A protein surface that is largely hydrocarbon poses a particular chemical problem: a binder has to cover the greasy side chains closely while leaving any nearby polar groups with partners or access to water. The site here, on the biofilm growth-associated repressor from Planctomycetota, was such a surface, mostly helical and mixing leucines, valines and phenylalanines with a few charges.

The target sequence: MMTQMSKRKRKPAARRRACCPTIDTLIEPRFFKAFGDANRVAILCRLAQCRRPCTVGELAACCPVDVSVVSRHLALLREAGVLVAQRRGKQVYYSVNCEIVVNTLRGLAAAIEQCCPPATCQPRENLP

The starting design, an 82-residue minibinder: GEEEREEKRFEKLLHTMEGMLKFFFHMAKNSKNPIEAFRKLAEVLQAIFRAMASSLNPKYKKELEERFEKLLEELEKELEKQ

A model of the two together, with the target as the first chain:
Amino acid sequence: MMTQMSKRKRKPAARRRACCPTIDTLIEPRFFKAFGDANRVAILCRLAQCRRPCTVGELAACCPVDVSVVSRHLALLREAGVLVAQRRGKQVYYSVNCEIVVNTLRGLAAAIEQCCPPATCQPRENLP
Amino acid sequence: GEEEREEKRFEKLLHTMEGMLKFFFHMAKNSKNPIEAFRKLAEVLQAIFRAMASSLNPKYKKELEERFEKLLEELEKELEKQ
Repeated sequence: MMTQMSKRKRKPAARRRACCPTIDTLIEPRFFKAFGDANRVAILCRLAQCRRPCTVGELAACCPVDVSVVSRHLALLREAGVLVAQRRGKQVYYSVNCEIVVNTLRGLAAAIEQCCPPATCQPRENLP
Repeated sequence: GEEEREEKRFEKLLHTMEGMLKFFFHMAKNSKNPIEAFRKLAEVLQAIFRAMASSLNPKYKKELEERFEKLLEELEKELEKQ
């Protein structure tokens, strides 16, 4: 009867807790790309300031580019899940999809905790 | 080369981080307590970008942290003026 101490558990020896290469697969590239363009950030900031859905024309007023460029940025933001588009009559209104933004960030934070347990990161303090 | 490729990754990450922080600043202004809301959002963002930067050369990781803290301080000062 042959019994061996089983070491089927093969740890990638060279990896030694290399932090979170799988986190890149959890990050939606479109989501982060949405924030990497100055015009798209300006559109997002305008929507946050408005606190209401806005049309393409209203958002174009805050950007130094023409309406067709703004429409393209809005399409990218909608495809990234950051905006919701809603037809009201003959116009389309855009608003921030806060639920998707929050859920995406929460999912990323959870993934980080699983892959890179908090060691001695900065202390968390309640700030005034 | 490799250095140029890593520098491009750093610049992309930096622009994304700054854009997200500015967006959170404006979102937080809509809340009942803007300073508290902004700090909570910034904490989450900081953790995410630290993780994303962990594969970068330490000099870029350090610069990303410094730029985040600088922008955070600037935006917090803006909220306190309101």

Every structure and every shift in binding described here was computed, not measured. At the start, the binder's first helix ran from the target's Phe32 and Phe35 to Gln49 and Arg51, while its second helix met Phe32, Leu108 and Ile112. A script made each variant from the best design so far, the baseline, and changes were kept only when they improved on it.

## Variant 1: a tyrosine on the second helix

The predicted effect of Thr16Ser, Lys40Glu and Ala51Tyr on binding was strongly favorable. The binder's Ala51 had touched only the target's Ile112. Tyrosine also reached Ile23 and Ile27 and hydrogen-bonded to Asp24, a natural fit for a greasy ring with a polar tip. On the binder, Glu40 formed a salt bridge with the target's Arg106, where lysine had made no lasting contact, and Ser16 traded threonine's packing for a hydrogen bond to the target's Phe32 backbone. Any of these may have helped, and all three entered the baseline.

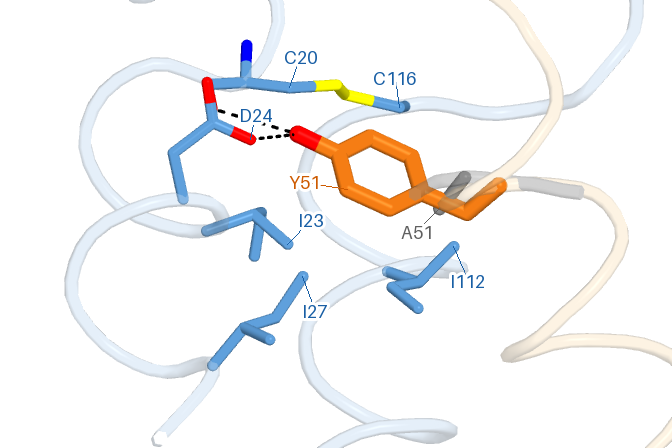
Ala51Tyr near the target's Ile23, Asp24, Ile27 and Ile112, with the old side chain gray, the new one orange and target residues blue. Only one of the repeated predictions is pictured each time, with dashes for its possible hydrogen bonds; some don't hold up in repeat predictions, and the text doesn't count them.

## Variant 2: the middle of the first helix

After Gly19Ala, Met20Val, Lys22Glu and Phe23Leu, predicted affinity was sharply reduced, and no reliable complex emerged. The binder's Met20 had lain against the target's Phe31, Phe32 and Phe35, and its Phe23 against Phe35, Leu44 and Val96. Both replacements were smaller and may have left this hydrophobic surface poorly covered. Binder positions 19 and 22 had only grazed the target.

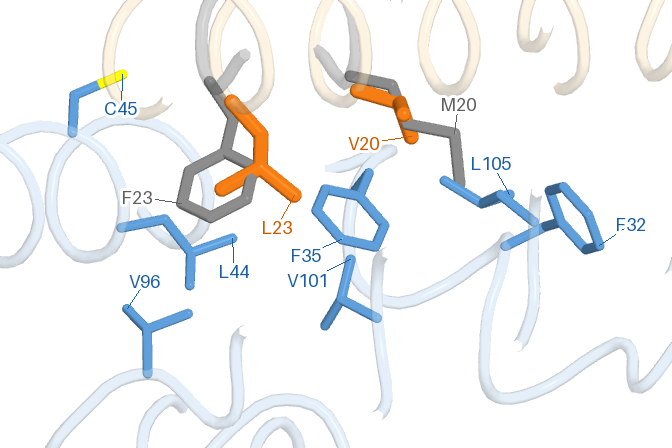
Phe23Leu and Met20Val, laid onto the baseline's pose, near the target's Phe32, Phe35, Leu44 and Val96.

## Variant 3: around the target's Phe32

The binder carrying Ser16Gly, Met20Arg, Ile48Val and Phe49Ala fell far short of the baseline in modelled binding and had no dependable pose. All four original residues had contacted the target's Phe32. Arginine brought a charge to an aromatic patch while alanine removed a ring, either of which could have outweighed the modest trim at position 48.

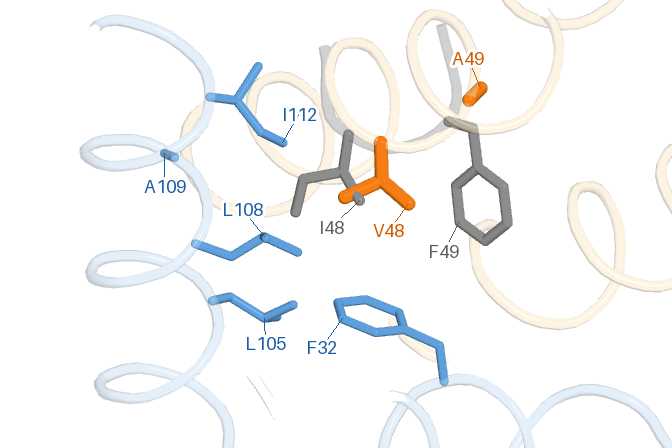
Ile48Val and Phe49Ala near the target's Phe32, Leu105 and Leu108.

## Variant 4: a lysine at position 48

With Phe23Leu, Ile48Lys and Tyr51Phe, predicted affinity decreased steeply, and the binder could not be placed with confidence. Its Ile48 had sat among the target's Phe32, Leu105, Leu108 and Ala109, none of which could offset a lysine's charge. The variant also lacked the binder's Phe23 ring and the hydroxyl that had bonded to the target's Asp24, so the cause stayed unresolved.

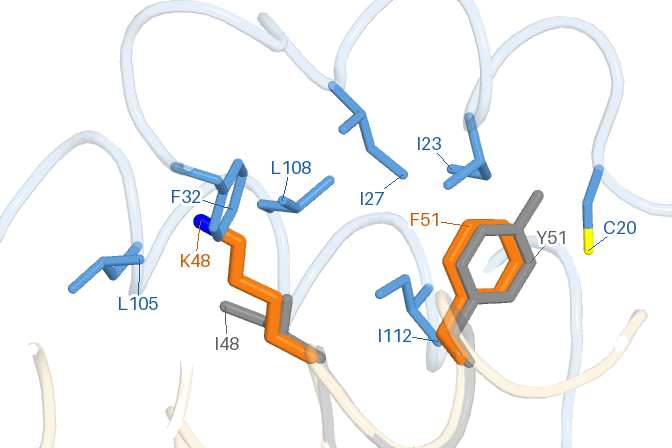
Ile48Lys and Tyr51Phe, laid onto the baseline's pose, near the target's Ile23, Phe32, Leu105 and Leu108.

## Variant 5: histidine, glycine and alanine

Against the target, Phe24His, Met27Gly and Ile48Ala made for a much worse binder in the prediction, with no credible pose. The binder's Phe24 had covered the target's Val101 and Leu105, and its Met27 had met Ala48 and Cys98. Every change took away hydrophobic surface, probably weakening the packing of both helices, and glycine also tends to destabilize a helix.

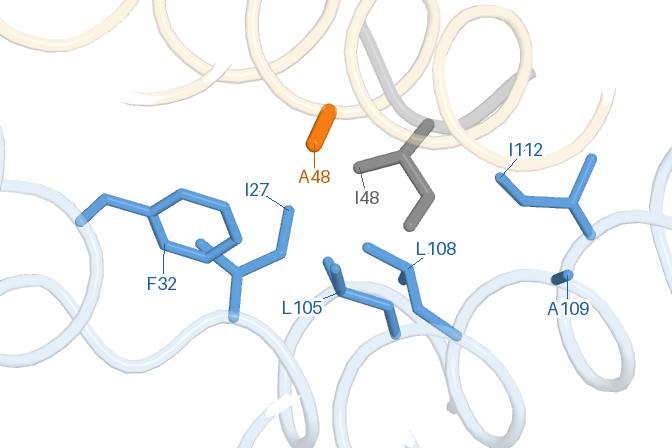
Ile48Ala near the target's Phe32, Leu105, Leu108 and Ala109.

## Variant 6: polar groups on the second helix

The computed effect of Met20Leu, Ile48Glu, Phe49Asn and Met52Asn was severely detrimental, leaving the pose uncertain. Binder residues 48, 49 and 52 had all rested on the target's Phe32, with Met52 also reaching Ile27. Burying a carboxylate and two amides there would mean stripping off their water with little in return, a likelier explanation than the conservative leucine swap.

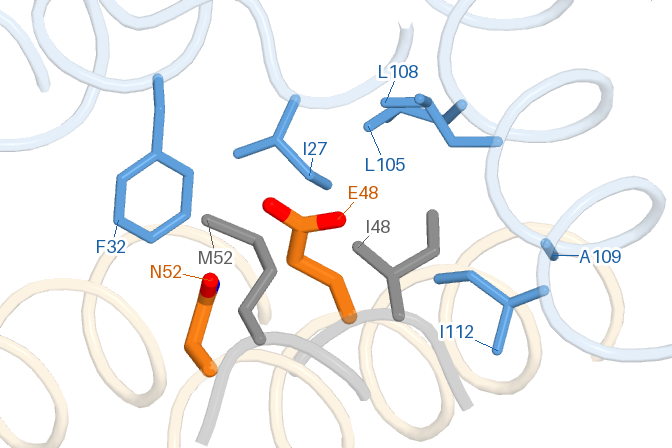
Ile48Glu and Met52Asn near the target's Ile27, Phe32 and Leu108.

## Variant 7: rings at positions 47 and 51

Following Val44Ala, Leu45Ile, Ala47Phe and Tyr51His, predicted affinity was reduced. The binder's new Phe47 spread over the target's Ala109, Ile112 and Glu113, where alanine had scarcely reached. Its His51, however, touched Ile112 and Cys116 while giving up Ile23, Ile27 and the bond to Asp24. Binder positions 44 and 45 both stayed on the target's Leu105, though Ala44 lost Arg106. The added contacts apparently did not cover the losses.

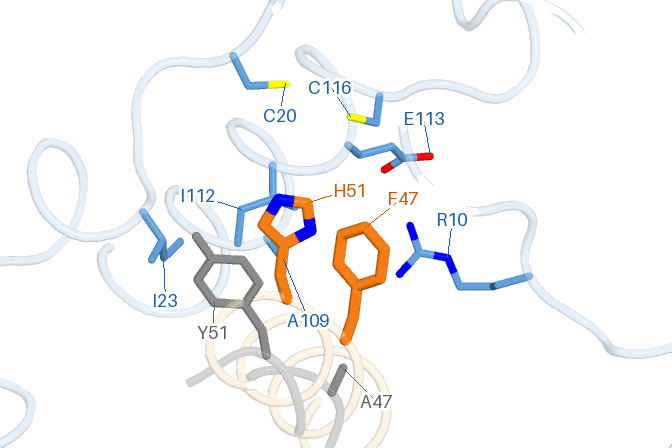
Tyr51His and Ala47Phe near the target's Ile23, Ala109, Ile112 and Cys116.

## Variant 8: histidine, tryptophan and lysine

The design with Asn30His, Phe49Trp and Tyr51Lys was predicted to underperform the baseline by a wide margin. The binder's His30 kept the hydrogen bond to the target's Ala48 backbone but lost the one to Arg51, and its Trp49 still lay on Phe32. Lys51 retained the target's Ile23 and Ile112, but neither held Ile27 nor paired with Asp24. A flexible chain was plausibly a poor stand-in for the ring, though packing also thinned elsewhere.

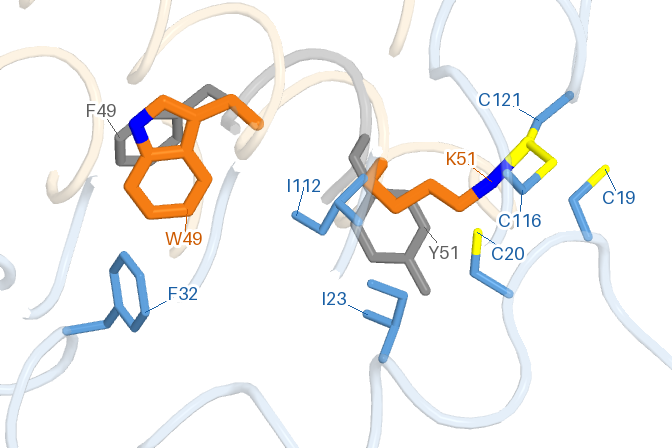
Tyr51Lys and Phe49Trp near the target's Ile23, Phe32 and Ile112.

## Variant 9: two tyrosines, a leucine and an alanine

With Met20Leu, Phe25Tyr, Val44Ala and Phe49Tyr, predicted affinity was roughly maintained. The binder's Leu20 kept the target's Phe32 and Phe35 but not Phe31, and its Tyr49 stayed on Phe32. Binder position 25 made no stable contact either way, and Ala44 only brushed the target. Keeping the aromatic patch covered may have been enough, despite losing the hydrogen bond from the binder's Ser16. The baseline stood.

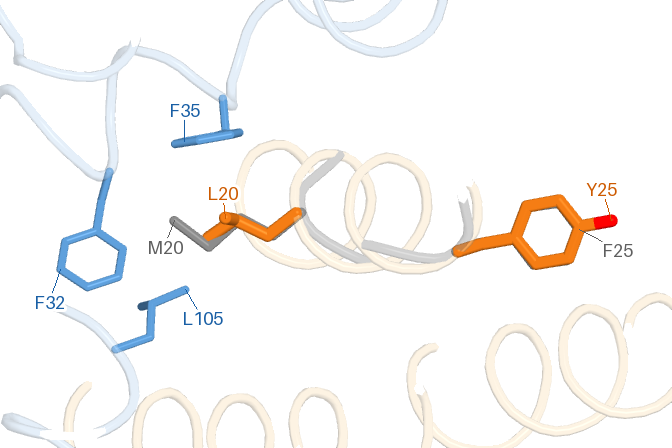
Met20Leu and Phe25Tyr, with the old binder laid onto the new pose, near the target's Phe32, Phe35 and Leu105.

## Variant 10: a glutamate at position 44

His15Asn, Val44Glu, Met52Phe and Lys61Ala made for an essentially unchanged binder in the calculation. The binder's Glu44 left the target's Leu105 but formed a salt bridge with Arg106, so this charge had a partner. Its Phe52 kept the target's Ile27 and Phe32 and added Leu127, Asn15 stayed on Gly36, and position 61 remained out of contact. Gains may have been offset by packing lost elsewhere, and nothing was carried forward.

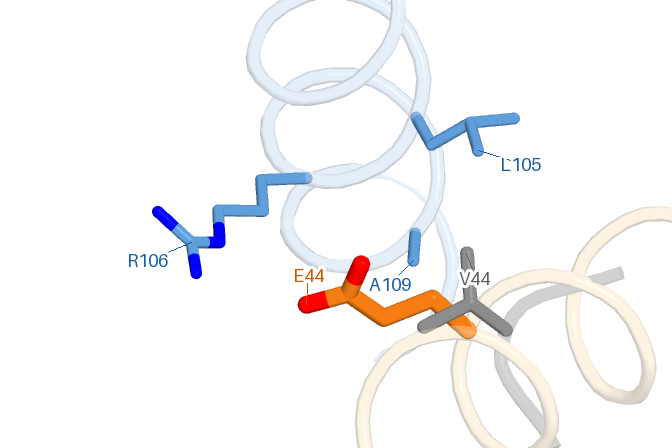
Val44Glu near the target's Leu105, Arg106 and Ala109.

## Variant 11: changes across both helices

The effect of Phe24Glu, Asn30Gly, Glu40Asp and Met52Tyr on predicted binding was heavily detrimental, and no trustworthy pose was found. Glutamate replaced a ring that had faced the target's Val101 and Leu105, a likely mismatch. Glycine removed the amide beside the target's Arg51, aspartate shortened the reach toward Arg106, and tyrosine brought a hydroxyl toward Ile27 and Phe32. Their separate costs were unknown.

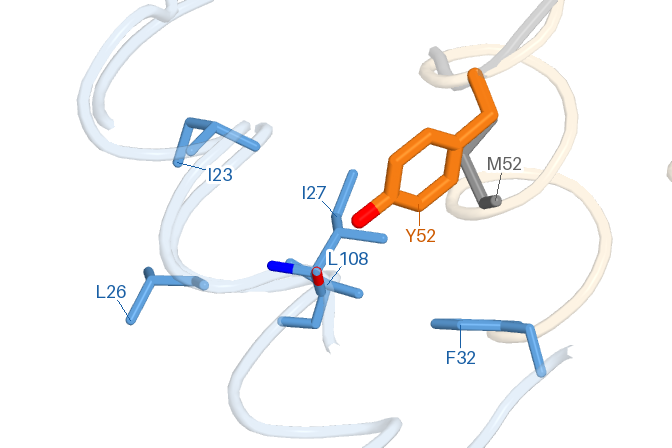
Met52Tyr, laid onto the baseline's pose, near the target's Ile23, Ile27 and Phe32.

## Variant 12: along the first helix

After His15Tyr, Met20Asn, Phe24Val and His26Met, expected affinity was greatly reduced, with no convincing complex. The binder's His15 had touched the target's Gly36, and its His26 had hydrogen-bonded to Gln49, a role ill suited to methionine. Asparagine was a polar substitute beside the target's phenylalanines, and valine a short one beside Val101 and Leu105, so several losses probably added up.

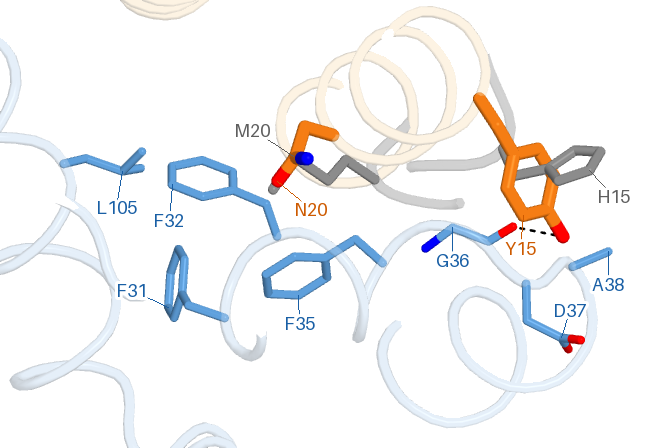
Met20Asn and His15Tyr near the target's Phe31, Phe32, Phe35 and Gly36.

## Variant 13: a phenylalanine at position 30

The binder carrying Lys22Arg, Asn30Phe and Val44Ile trailed the baseline in predicted binding. Its Phe30 leaned on the target's Gln49 and Arg51 but could not reproduce asparagine's hydrogen bonds to Arg51 and the Ala48 backbone, suggesting that this spot favored polar pairing over bulk. The binder's Arg22 remained marginal, while its Ile44 kept the target's Leu105 and lost Arg106.

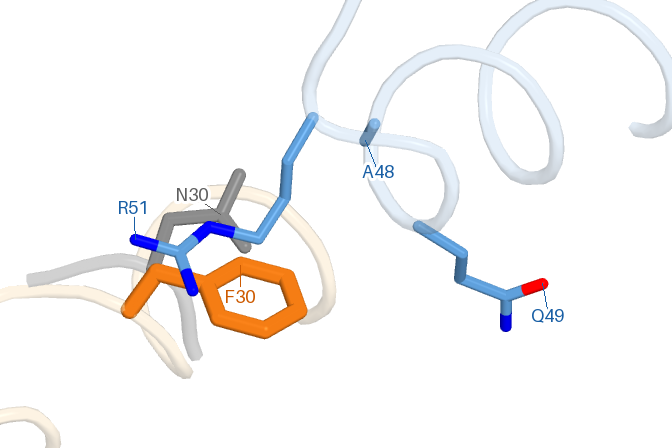
Asn30Phe near the target's Ala48, Gln49 and Arg51.

## Variant 14: isoleucine, leucine, tryptophan and arginine

With Phe23Ile, His26Leu, Asn30Trp and Ser54Arg, computed affinity decreased substantially. The binder's Leu26 and Trp30 still touched the target's Cys45 and Arg51 respectively, but the hydrogen bonds to Gln49, Ala48 and Arg51 were gone. Isoleucine at binder position 23 exchanged the target's Val96 for Cys45. A new salt bridge from the binder's Arg54 to the target's Asp24 evidently could not compensate.

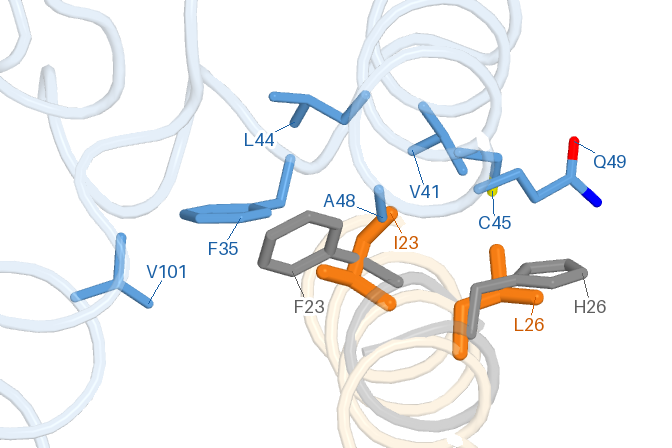
Phe23Ile and His26Leu near the target's Phe35, Leu44, Cys45 and Gln49.

## Variant 15: leucine, threonine, valine and arginine

Against the target, Met20Leu, Ala47Thr, Ile48Val and Lys61Arg made for a better binder, as predicted by the calculation. The binder's Leu20 exchanged the target's Phe31 for Leu105, and its Thr47 reached Ala109, Ile112 and Glu113. Val48 preserved isoleucine's contacts, while Arg61 had no lasting target contact. A closer fit was a plausible reason, though no change was isolated, and Met20Leu and Ile48Val had each appeared in poorer variants. All four entered the baseline.

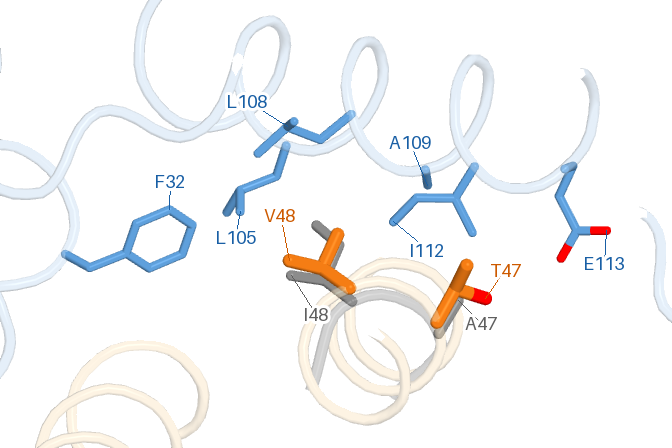
Ile48Val and Ala47Thr near the target's Phe32, Leu105, Ala109, Ile112 and Glu113.

## Variant 16: positions 20, 49, 51 and 55

The predicted effect of Leu20Met, Phe49Met, Tyr51Lys and Ser55Ala was strongly detrimental. The binder's Tyr51 had by then packed against the target's Cys20, Ile23, Ile27 and Ile112, bonding to Asp24 and the Cys20 backbone. Lysine kept only Ile112. The binder's Met49 also lost the target's Phe32, while Met20 returned to Phe31 and Ala55 picked up Ile23. Removing the two rings was the likeliest cost.

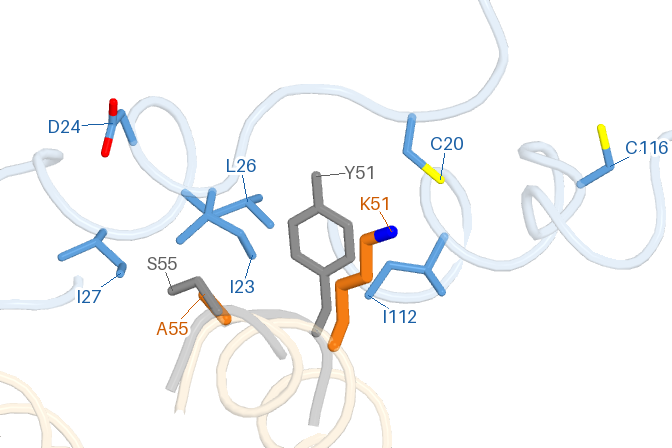
Tyr51Lys and Ser55Ala near the target's Cys20, Ile23, Asp24, Ile27 and Ile112.

## What this target wants

The best design was variant 15, which had a confidently modelled interface and was predicted to bind far better than the start. It carried Thr16Ser, Met20Leu, Lys40Glu, Ala47Thr, Ile48Val, Ala51Tyr and Lys61Arg.

Its sequence: GEEEREEKRFEKLLHSMEGLLKFFFHMAKNSKNPIEAFRELAEVLQTVFRYMASSLNPKYRKELEERFEKLLEELEKELEKQ

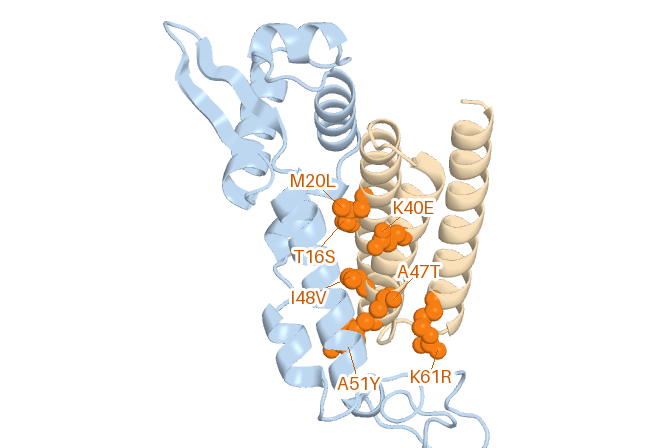
The final complex, with the target pale blue, the binder pale orange and side chains that differ from the start as orange spheres.

Because changes always came in groups, preferences at single positions remained inferences. The predictions favored a hydrophobic center over the target's Phe32, Phe35, Val101, Leu105 and Leu108. On the binder, that meant leucine or methionine at 20, phenylalanines at 23 and 24, methionine at 27, valine or isoleucine at 48, an aromatic ring at 49 and a sizable nonpolar residue at 52.

Around that center, they favored specific polar partners: the binder's Tyr51 spanning the target's isoleucines to reach Asp24, His26 for the target's Gln49, Asn30 for its Ala48 backbone, Ser16 for its Phe32 backbone and Glu40 for its Arg106. Threonine appeared to suit binder position 47, and position 44 accepted some variety. The predictions argued against charged, polar or very small side chains in the center, against replacing the binder's Tyr51, and against trading the hydrogen bonds at 26 and 30 for hydrophobic bulk.